# Nanobody variants against cytidine deaminase

Target, cytidine deaminase: MTGPVADWDALRAAARAALAHSYSPYSNFPVGAAALVEDGRVVSGANVENASYGVTLCAECTLVGQLQMTGGGRLVAFACVDAVGNVLMPCGRCRQLLYEFGGPDLLVDSPRGVVPMTEVLPDAFGPHDLTDPARKNPGEAPQ

Starting nanobody (both chains numbered sequentially): QVQLQESGGGLVQAGGSLRLSCAASGNISSLRRVGWYRQAPGKEREFVAAITSRDILIYADSVKGRFTISRDNAKNTVYLQMNSLKPEDTAVYYCASLREGYWGQGTQVTVSS

Folding the sequences together gives this model.
């Protein structure tokens, strides 16, 4: 073996452990998440509900917060679970969030097996689109 | 032109072994981040194994312990060693560099019982 092997069962267990940190008094639907960083760290998160549901933080939001607070880096594997420990897919907003920090090759645990981020969020808007010269109009005053 | 090329497929008996290779031509430096995927007839393509730029190895549960991914940076090549092959492993195997959006053309692996 040339390097460390990701342990999906350990990652799923970390996601389940994160459930204990959920604040979900309104829905009673705790969500736990965990991800492997390319440098070998494991980061985790849990949902933090708000009475105004549009302000709720998904487990992925708090996970990315921990990522940045512990040194940043790139996500390479991700798992998310419900209250009974079964695999969940991220919501649509959080798929975009994961794409930012993991990119198209982030591996996501899913009910159908491990899938790449390109299958979770196809044709995602990303950093490439902001820097692509073909998408830019140079600003000019009318002549 | 930059291309990914798989090789090493073939026909093998159950319990046997094969080694697949994924080589880049041209200026592609992204083989540092390579995944293997497979598609059997009538099924959706599924993840098999990946190696990250920092050499973290990631496997699907169905192949863990039987398959080993590795990289030779000098040859710009990624390998998939497949041991203890089962008929269920029969598929076309593709390597991919998803960050750059490249897929190889595929190599057939057939495992007879």
């Amino acid at each position: 073996m040339t390097g460390p092997v990701a342990d999906w069962d350990a990652l799923r267990a970390a996601a389940r452990a994160a459930l204990a940190h959920s604040y979900s008094p309104y829905s009673n639907f705790p969500v736990g998440a965990a991800a492997l960083v390319e440098d070998g760290r494991v980061v985790s998160g849990a949902n933090v509900e708000n009475a105004s549901y549009g302000v709720t933080l998904c487990a992925e939001c708090t996970l990315v917060g921990q990522l940045q607070m512990t040194g940043g880096g790139r996500l390479v594997a991700f798992a998310c679970v419900d209250a009974v420990g079964n695999v969940l897919m991220p919501c649509g907003r959080c798929r975009q969030l994961l794409y930012e920090f993991g990119g198209p090759d982030l591996l996501v645990d899913s009910p159908r097996g491990v899938v790449p981020m390109t299958e979770v969020l196809p044709d995602a808007f990303g950093p490439h689109d902001l820097t692509d010269p073909a998408r830019k109009n140079p600003g000019e005053a009318p002549q | 032109q930059v291309q990914l090329q798989e090789s090493g497929g073939g026909l093998v008996q159950a319990g046997g072994s094969l080694r697949l290779s994924c080589a880049a031509s041209g200026n592609i430096s992204s083989l540092r981040r390579v995944g293997w995927y497979r598609q059997a007839p009538g099924k959706e393509r599924e993840f098999v194994a990946a190696i990250t730029s920092r050499d973290i190895l990631i496997y699907a549960d169905s192949v863990k312990g039987r398959f080993t991914i590795s990289r030779d940076n000098a040859k710009n090549t990624v390998y998939l060693q497949m041991n203890s092959l089962k008929p269920e492993d029969t598929a076309v195997y593709y390597c991919a560099s998803l960050r750059e959006g490249y897929w190889g053309q595929g190599t057939q692996v057939t495992v007879s019982s």

All structures and outcomes here are unverified predictions from a structural model, not measurements.

## Variant 1

Once the binder had histidine in place of Arg54 and tyrosine in place of Leu98, predicted affinity was far lower than for the starting sequence, which remained the working design. His54 in CDR2 added a hydrogen bond to target Glu38, and Tyr98 in CDR3 extended its packing to target Pro104 and Thr118. These added contacts did not explain the loss.

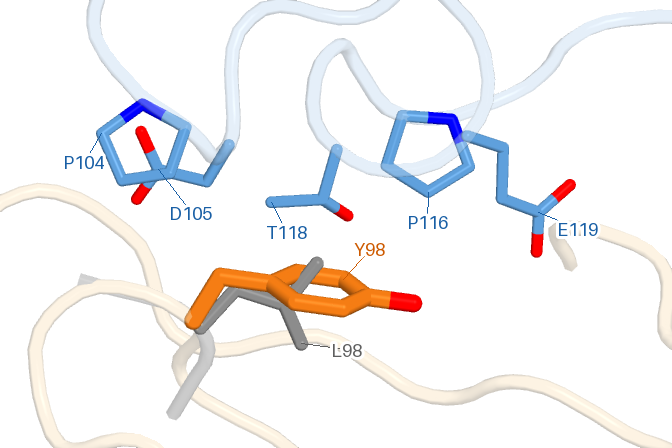
Tyrosine in place of Leu98 near target Pro104, Asp105, Pro116 and Thr118, with the old side chain gray, the new one orange and target residues blue. Throughout, dashed lines are the polar contacts of just the one model drawn; the description keeps to bonds found in a majority of the models.

## Variant 2

Put simply, tyrosine in place of Arg33, aspartate in place of Arg54 and tyrosine in place of Ile58 made the modelled binder stick much less tightly. No reliable pose emerged. Asp54 may have repelled target Glu38, or Tyr58 may have crowded the hydrophobic patch of target Ala6, Trp8, Val76 and Leu107 that isoleucine had covered.

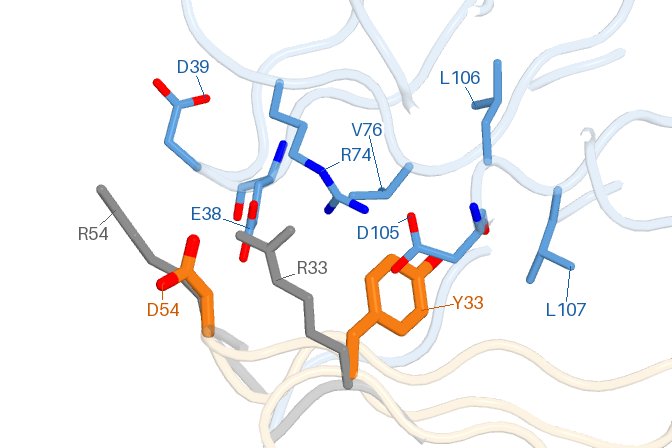
Tyrosine in place of Arg33 and aspartate in place of Arg54, overlaid on the earlier pose near target Glu38, Arg74 and Asp105.

## Variant 3

Bearing threonine in place of Ala50 and valine in place of Leu98, the binder had about the same predicted strength, and neither substitution was kept. CDR2 position 50 still only grazed target Leu107. Val98 traded target Pro116 for Thr118, and binder Lys64 gained a salt bridge with target Asp7, perhaps balancing out overall.

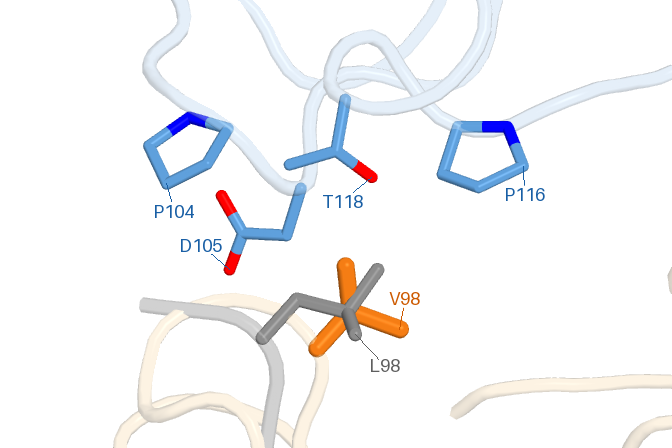
Valine in place of Leu98, with target Asp105, Pro116 and Thr118.

## Variant 4

The variant with phenylalanine in place of Leu57 and leucine in place of Ile58 was predicted to bind far less tightly than the working design. Its placement was uncertain. Leu57 had paired its backbone with target Pro4 and Ala6, and reshaping both it and its hydrophobic neighbor may have disturbed that pairing.

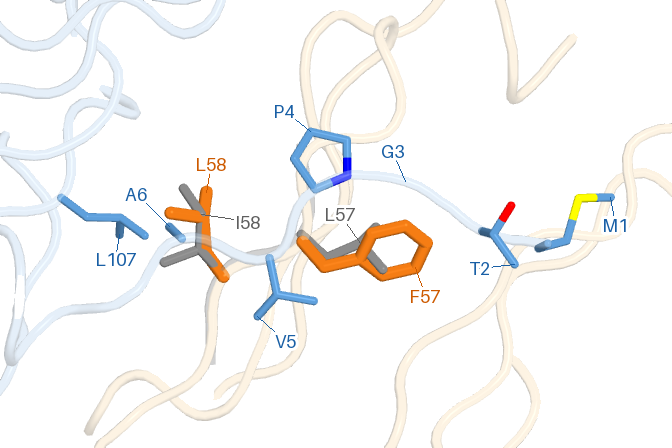
Phenylalanine in place of Leu57 and leucine in place of Ile58, with target Pro4, Val5, Ala6 and Leu107.

## Variant 5

Carrying glycine in place of Arg33 and phenylalanine in place of Leu57, the binder formed a much weaker predicted interaction, with no dependable pose. Glycine removed the CDR1 side chain that had rested against target Arg74. Phe57 recurred from variant 4, suggesting, without proving, that its ring fitted poorly beside target Val5.

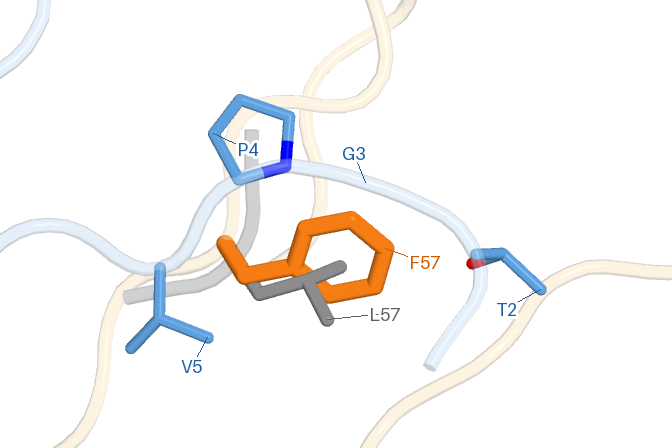
Phenylalanine in place of Leu57, overlaid on the earlier pose near target Thr2, Pro4 and Val5.

## Variant 6

As a result of phenylalanine in place of Ile56 and isoleucine in place of Leu98, much predicted affinity was lost. The complex could not be modelled with confidence. CDR2 Ile56 had fitted against target Leu36 and Glu38, where a ring may be too bulky. It seemed the likelier cause, since a similarly branched Val98 had been tolerated.

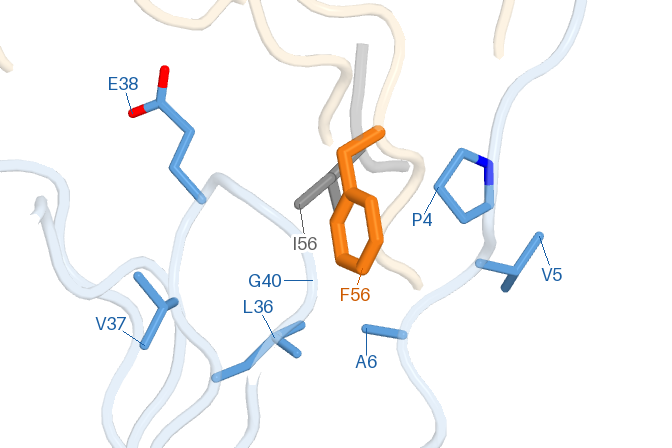
Phenylalanine in place of Ile56, with target Leu36, Val37 and Glu38.

## Variant 7

Once alanine was in place of Ser29 and serine in place of Arg99, predicted affinity was higher, and this became the working design. CDR1 position 29 made no lasting contact either way. CDR3 Arg99 had formed a salt bridge with target Asp105 but crowded the likewise positive target Arg74. Ser99 hydrogen-bonded to both, and the backbones of binder Leu98 and Ser99 bonded to Asp105. A small neutral residue probably relieved repulsion and let the loop settle, though it was not tested alone.

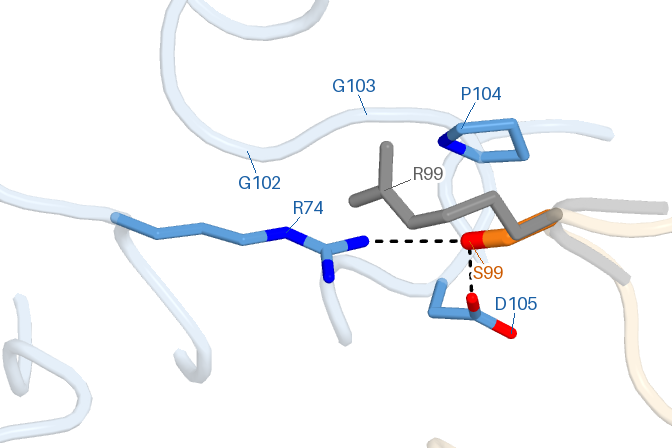
Serine in place of Arg99, with target Arg74, Pro104 and Asp105.

## Variant 8

Tyrosine in place of Arg54 and methionine in place of Ile58, put simply, made the binder stick far less tightly in the model. Tyr54 still lay against target Glu38. Met58, however, lost target Trp8 and Val76, and binder Tyr59 lost its backbone hydrogen bond to Trp8. Flexible methionine probably filled this patch less well than isoleucine.

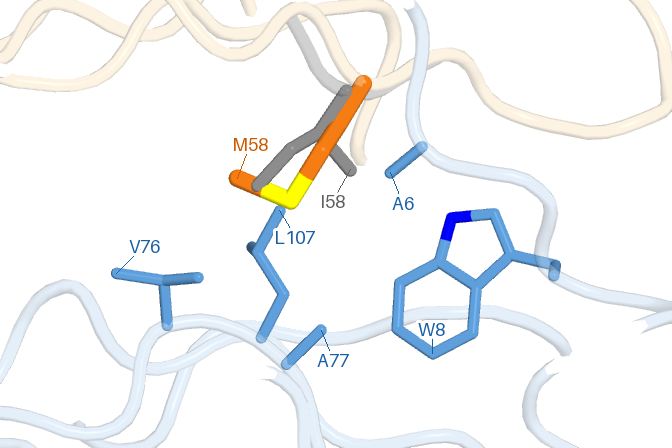
Methionine in place of Ile58, with target Ala6, Trp8, Val76 and Leu107.

## Variant 9

Bearing arginine in place of Ser53, tyrosine in place of Arg54 and histidine in place of Ser99, the binder was predicted to bind much less strongly. CDR2 Arg53 gave up serine's hydrogen bonds to target Glu38, and binder Arg33 lost its salt bridge to that residue. His99 only brushed target Pro104 and Asp105, so the loss of serine's hydrogen bonds there plausibly contributed.

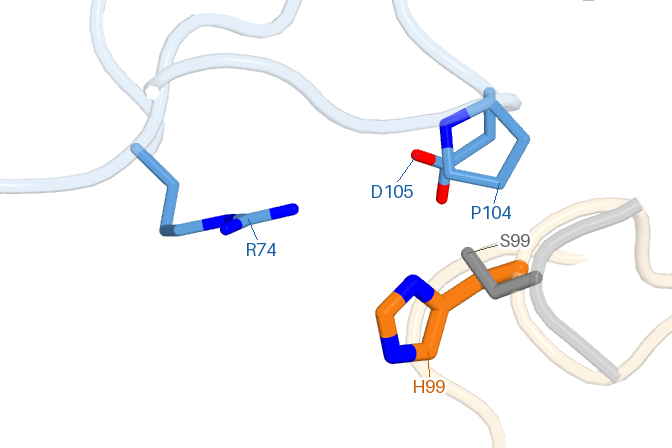
Histidine in place of Ser99, with target Arg74, Pro104 and Asp105.

## Variant 10

The variant with glutamate in place of Leu57 and tyrosine in place of Ser99 had far weaker computed binding than the working design. No trustworthy pose was found. Glutamate put a charge where leucine had covered target Thr2, Gly3 and Val5, while tyrosine may have been too large for serine's site between target Arg74 and Asp105.

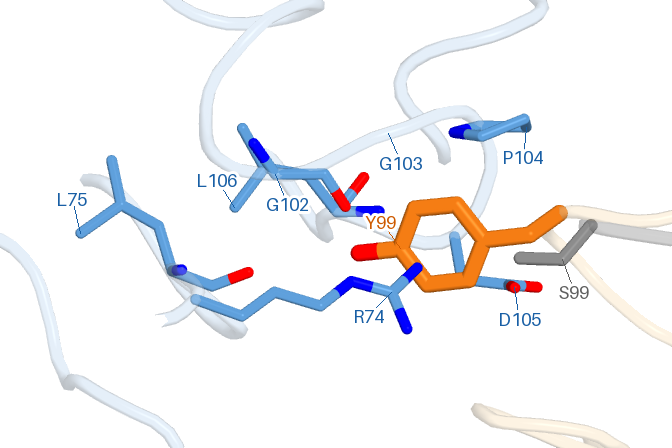
Tyrosine in place of Ser99, overlaid on the earlier pose near target Arg74, Pro104 and Asp105.

## Variant 11

Carrying phenylalanine in place of Leu31, tyrosine in place of Arg33 and arginine in place of Ser99, the binder formed a weaker predicted interaction than the working design. CDR1 Phe31 had no stable contact. Tyr33 hydrogen-bonded to the backbone of target Asp105 but gave up arginine's salt bridge with target Glu38. Arg99 lost serine's hydrogen bonds and again brought positive charge near target Arg74, a likely cost.

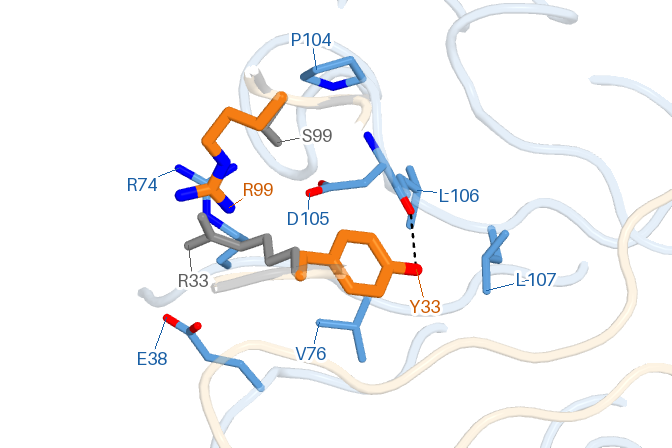
Tyrosine in place of Arg33 and arginine in place of Ser99, with target Glu38, Arg74 and Asp105.

## Variant 12

As a result of phenylalanine in place of Leu31, glutamine in place of Arg33 and arginine in place of Ser53, predicted affinity was gained, and all three entered the working design. Neutral Gln33 hydrogen-bonded to the backbone of target Asp105 and avoided Arg33's repulsion with target Arg74. Phe31 still made no consistent contact, and Arg53 lost serine's hydrogen bonds to target Glu38.

Glutamine was a plausible contributor, but the contacts explained the gain only partly: binder Arg32 now approached target Arg74, and binder Glu100 approached target Asp105, both like-charge pairings.

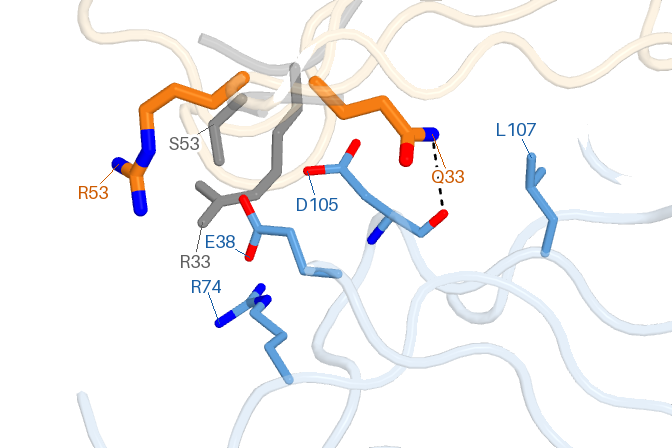
Glutamine in place of Arg33 and arginine in place of Ser53, with target Glu38, Arg74 and Asp105.

## Variant 13

Once arginine was in place of Gln33, valine in place of Arg53 and asparagine in place of Leu98, predicted affinity was lower. Arg33 kept glutamine's contacts, and Val53 gained a backbone hydrogen bond to target Glu38. Asn98 added hydrogen bonds to target Asp105 and Thr118 but stopped packing against target Pro116 and Thr118. The polar gains may not have repaid the lost hydrophobic cover.

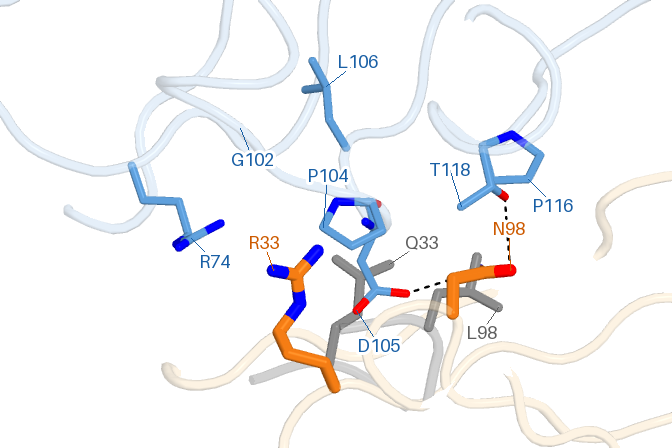
Asparagine in place of Leu98 and arginine in place of Gln33, with target Asp105, Pro116 and Thr118.

## Variant 14

Put simply, tyrosine in place of Ile56 and glutamate in place of Tyr59 greatly loosened predicted binding. The pose was unresolved. As in variant 6, a ring may have crowded target Leu36 and Glu38. CDR2 Glu59 also put a charge where tyrosine had lain against nonpolar target Val5.

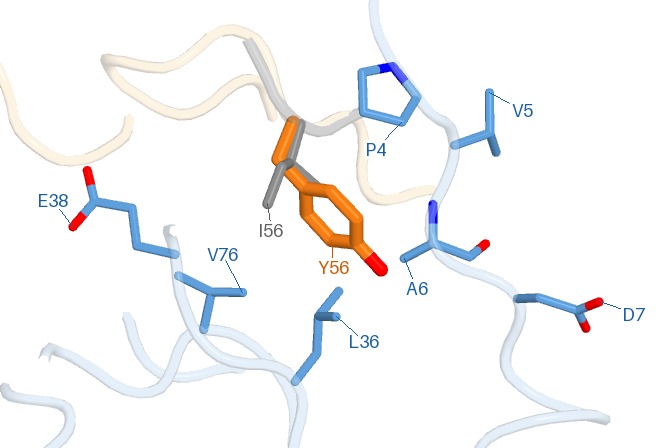
Tyrosine in place of Ile56, overlaid on the earlier pose near target Ala6, Leu36 and Glu38.

## Variant 15

Bearing aspartate in place of Arg32 and valine in place of Thr52, the binder was predicted to bind far less strongly. It had no reliable pose to explain why. Aspartate in CDR1 might have complemented target Arg74, and valine in CDR2 might have kept threonine's packing on target Val76, yet the pair was unfavorable.

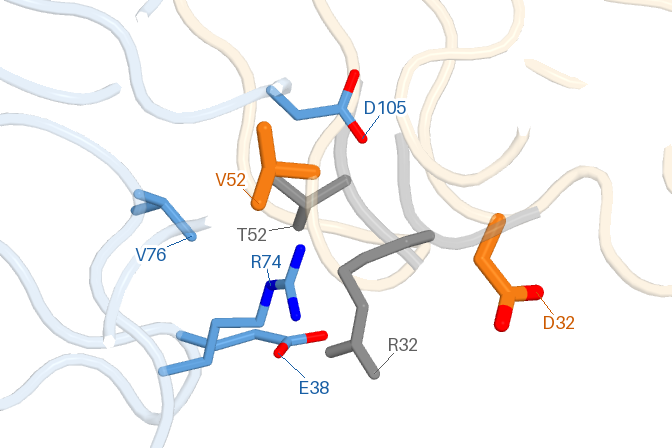
Valine in place of Thr52 and aspartate in place of Arg32, overlaid on the earlier pose near target Arg74 and Val76.

## Variant 16

The variant with threonine in place of Ile56, valine in place of Ile58 and asparagine in place of Ser97 was expected to bind much less tightly than the working design. Its orientation was uncertain. CDR3 Ser97 had only skimmed target Asp105, whereas shrinking both isoleucines probably thinned the packing against target Leu36, Trp8 and Leu107.

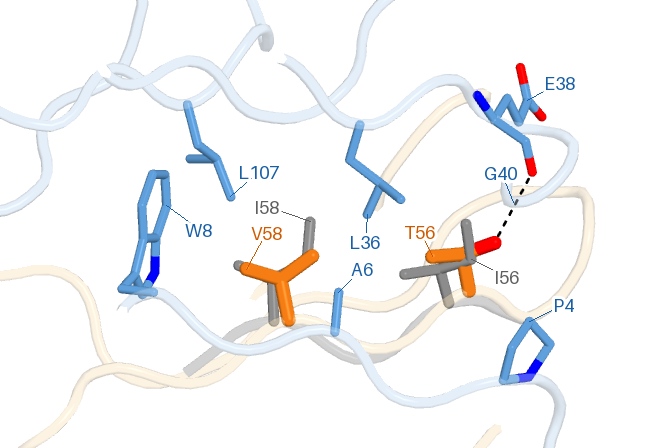
Threonine in place of Ile56 and valine in place of Ile58, with target Trp8, Leu36 and Leu107.

## Variant 17

Carrying proline in place of Leu57 and phenylalanine in place of Tyr59, the binder formed a weaker predicted interaction than the working design. Proline, lacking a backbone NH, lost the hydrogen bond to target Pro4, though the one to target Ala6 survived. Phe59 no longer touched target Val5, and binder Ile56 left target Leu36. CDR2 had probably loosened along the target's N-terminal segment.

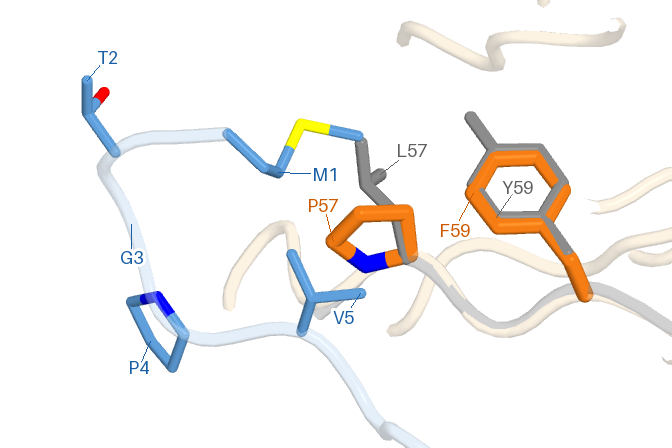
Proline in place of Leu57 and phenylalanine in place of Tyr59, with target Thr2, Pro4 and Val5.

## Final design

Variant 12 was the best overall, with a confidently modelled interface and far stronger predicted binding than the start. It carried Ala29 and Ser99 from variant 7, plus Phe31, Gln33 and Arg53.

Final sequence: QVQLQESGGGLVQAGGSLRLSCAASGNIASFRQVGWYRQAPGKEREFVAAITRRDILIYADSVKGRFTISRDNAKNTVYLQMNSLKPEDTAVYYCASLSEGYWGQGTQVTVSS

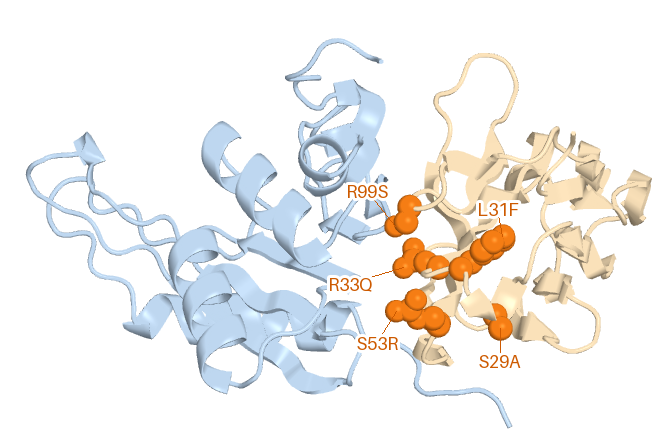
The whole final complex, with the target pale blue, the binder pale orange and side chains differing from the start as orange spheres.

## What the target wanted

Because substitutions always came in groups, individual preferences remained inferences. The predictions favored an intact CDR2 stretch: Ile56 against target Leu36 and Glu38, Leu57 pairing its backbone with target Pro4 and Ala6, Ile58 on the hydrophobic patch around target Trp8, and Tyr59 against target Val5. Binder Thr52 and Arg54 were also best left alone. In the unvaried framework, Tyr37 and Phe47 covered target Pro116, Leu107 and Val114, and Asp61 formed a salt bridge with target Arg12.

Around target Arg74 and Asp105, the predictions favored neutral hydrogen-bonding residues in the binder, small serine at 99 and glutamine at 33, alongside an aliphatic residue such as leucine at 98. They argued against rings at binder positions 56 to 58, proline or glutamate at 57, any reshaping of Ile58, and bulk or positive charge at 99. Extra hydrogen bonds alone did not ensure stronger predicted binding.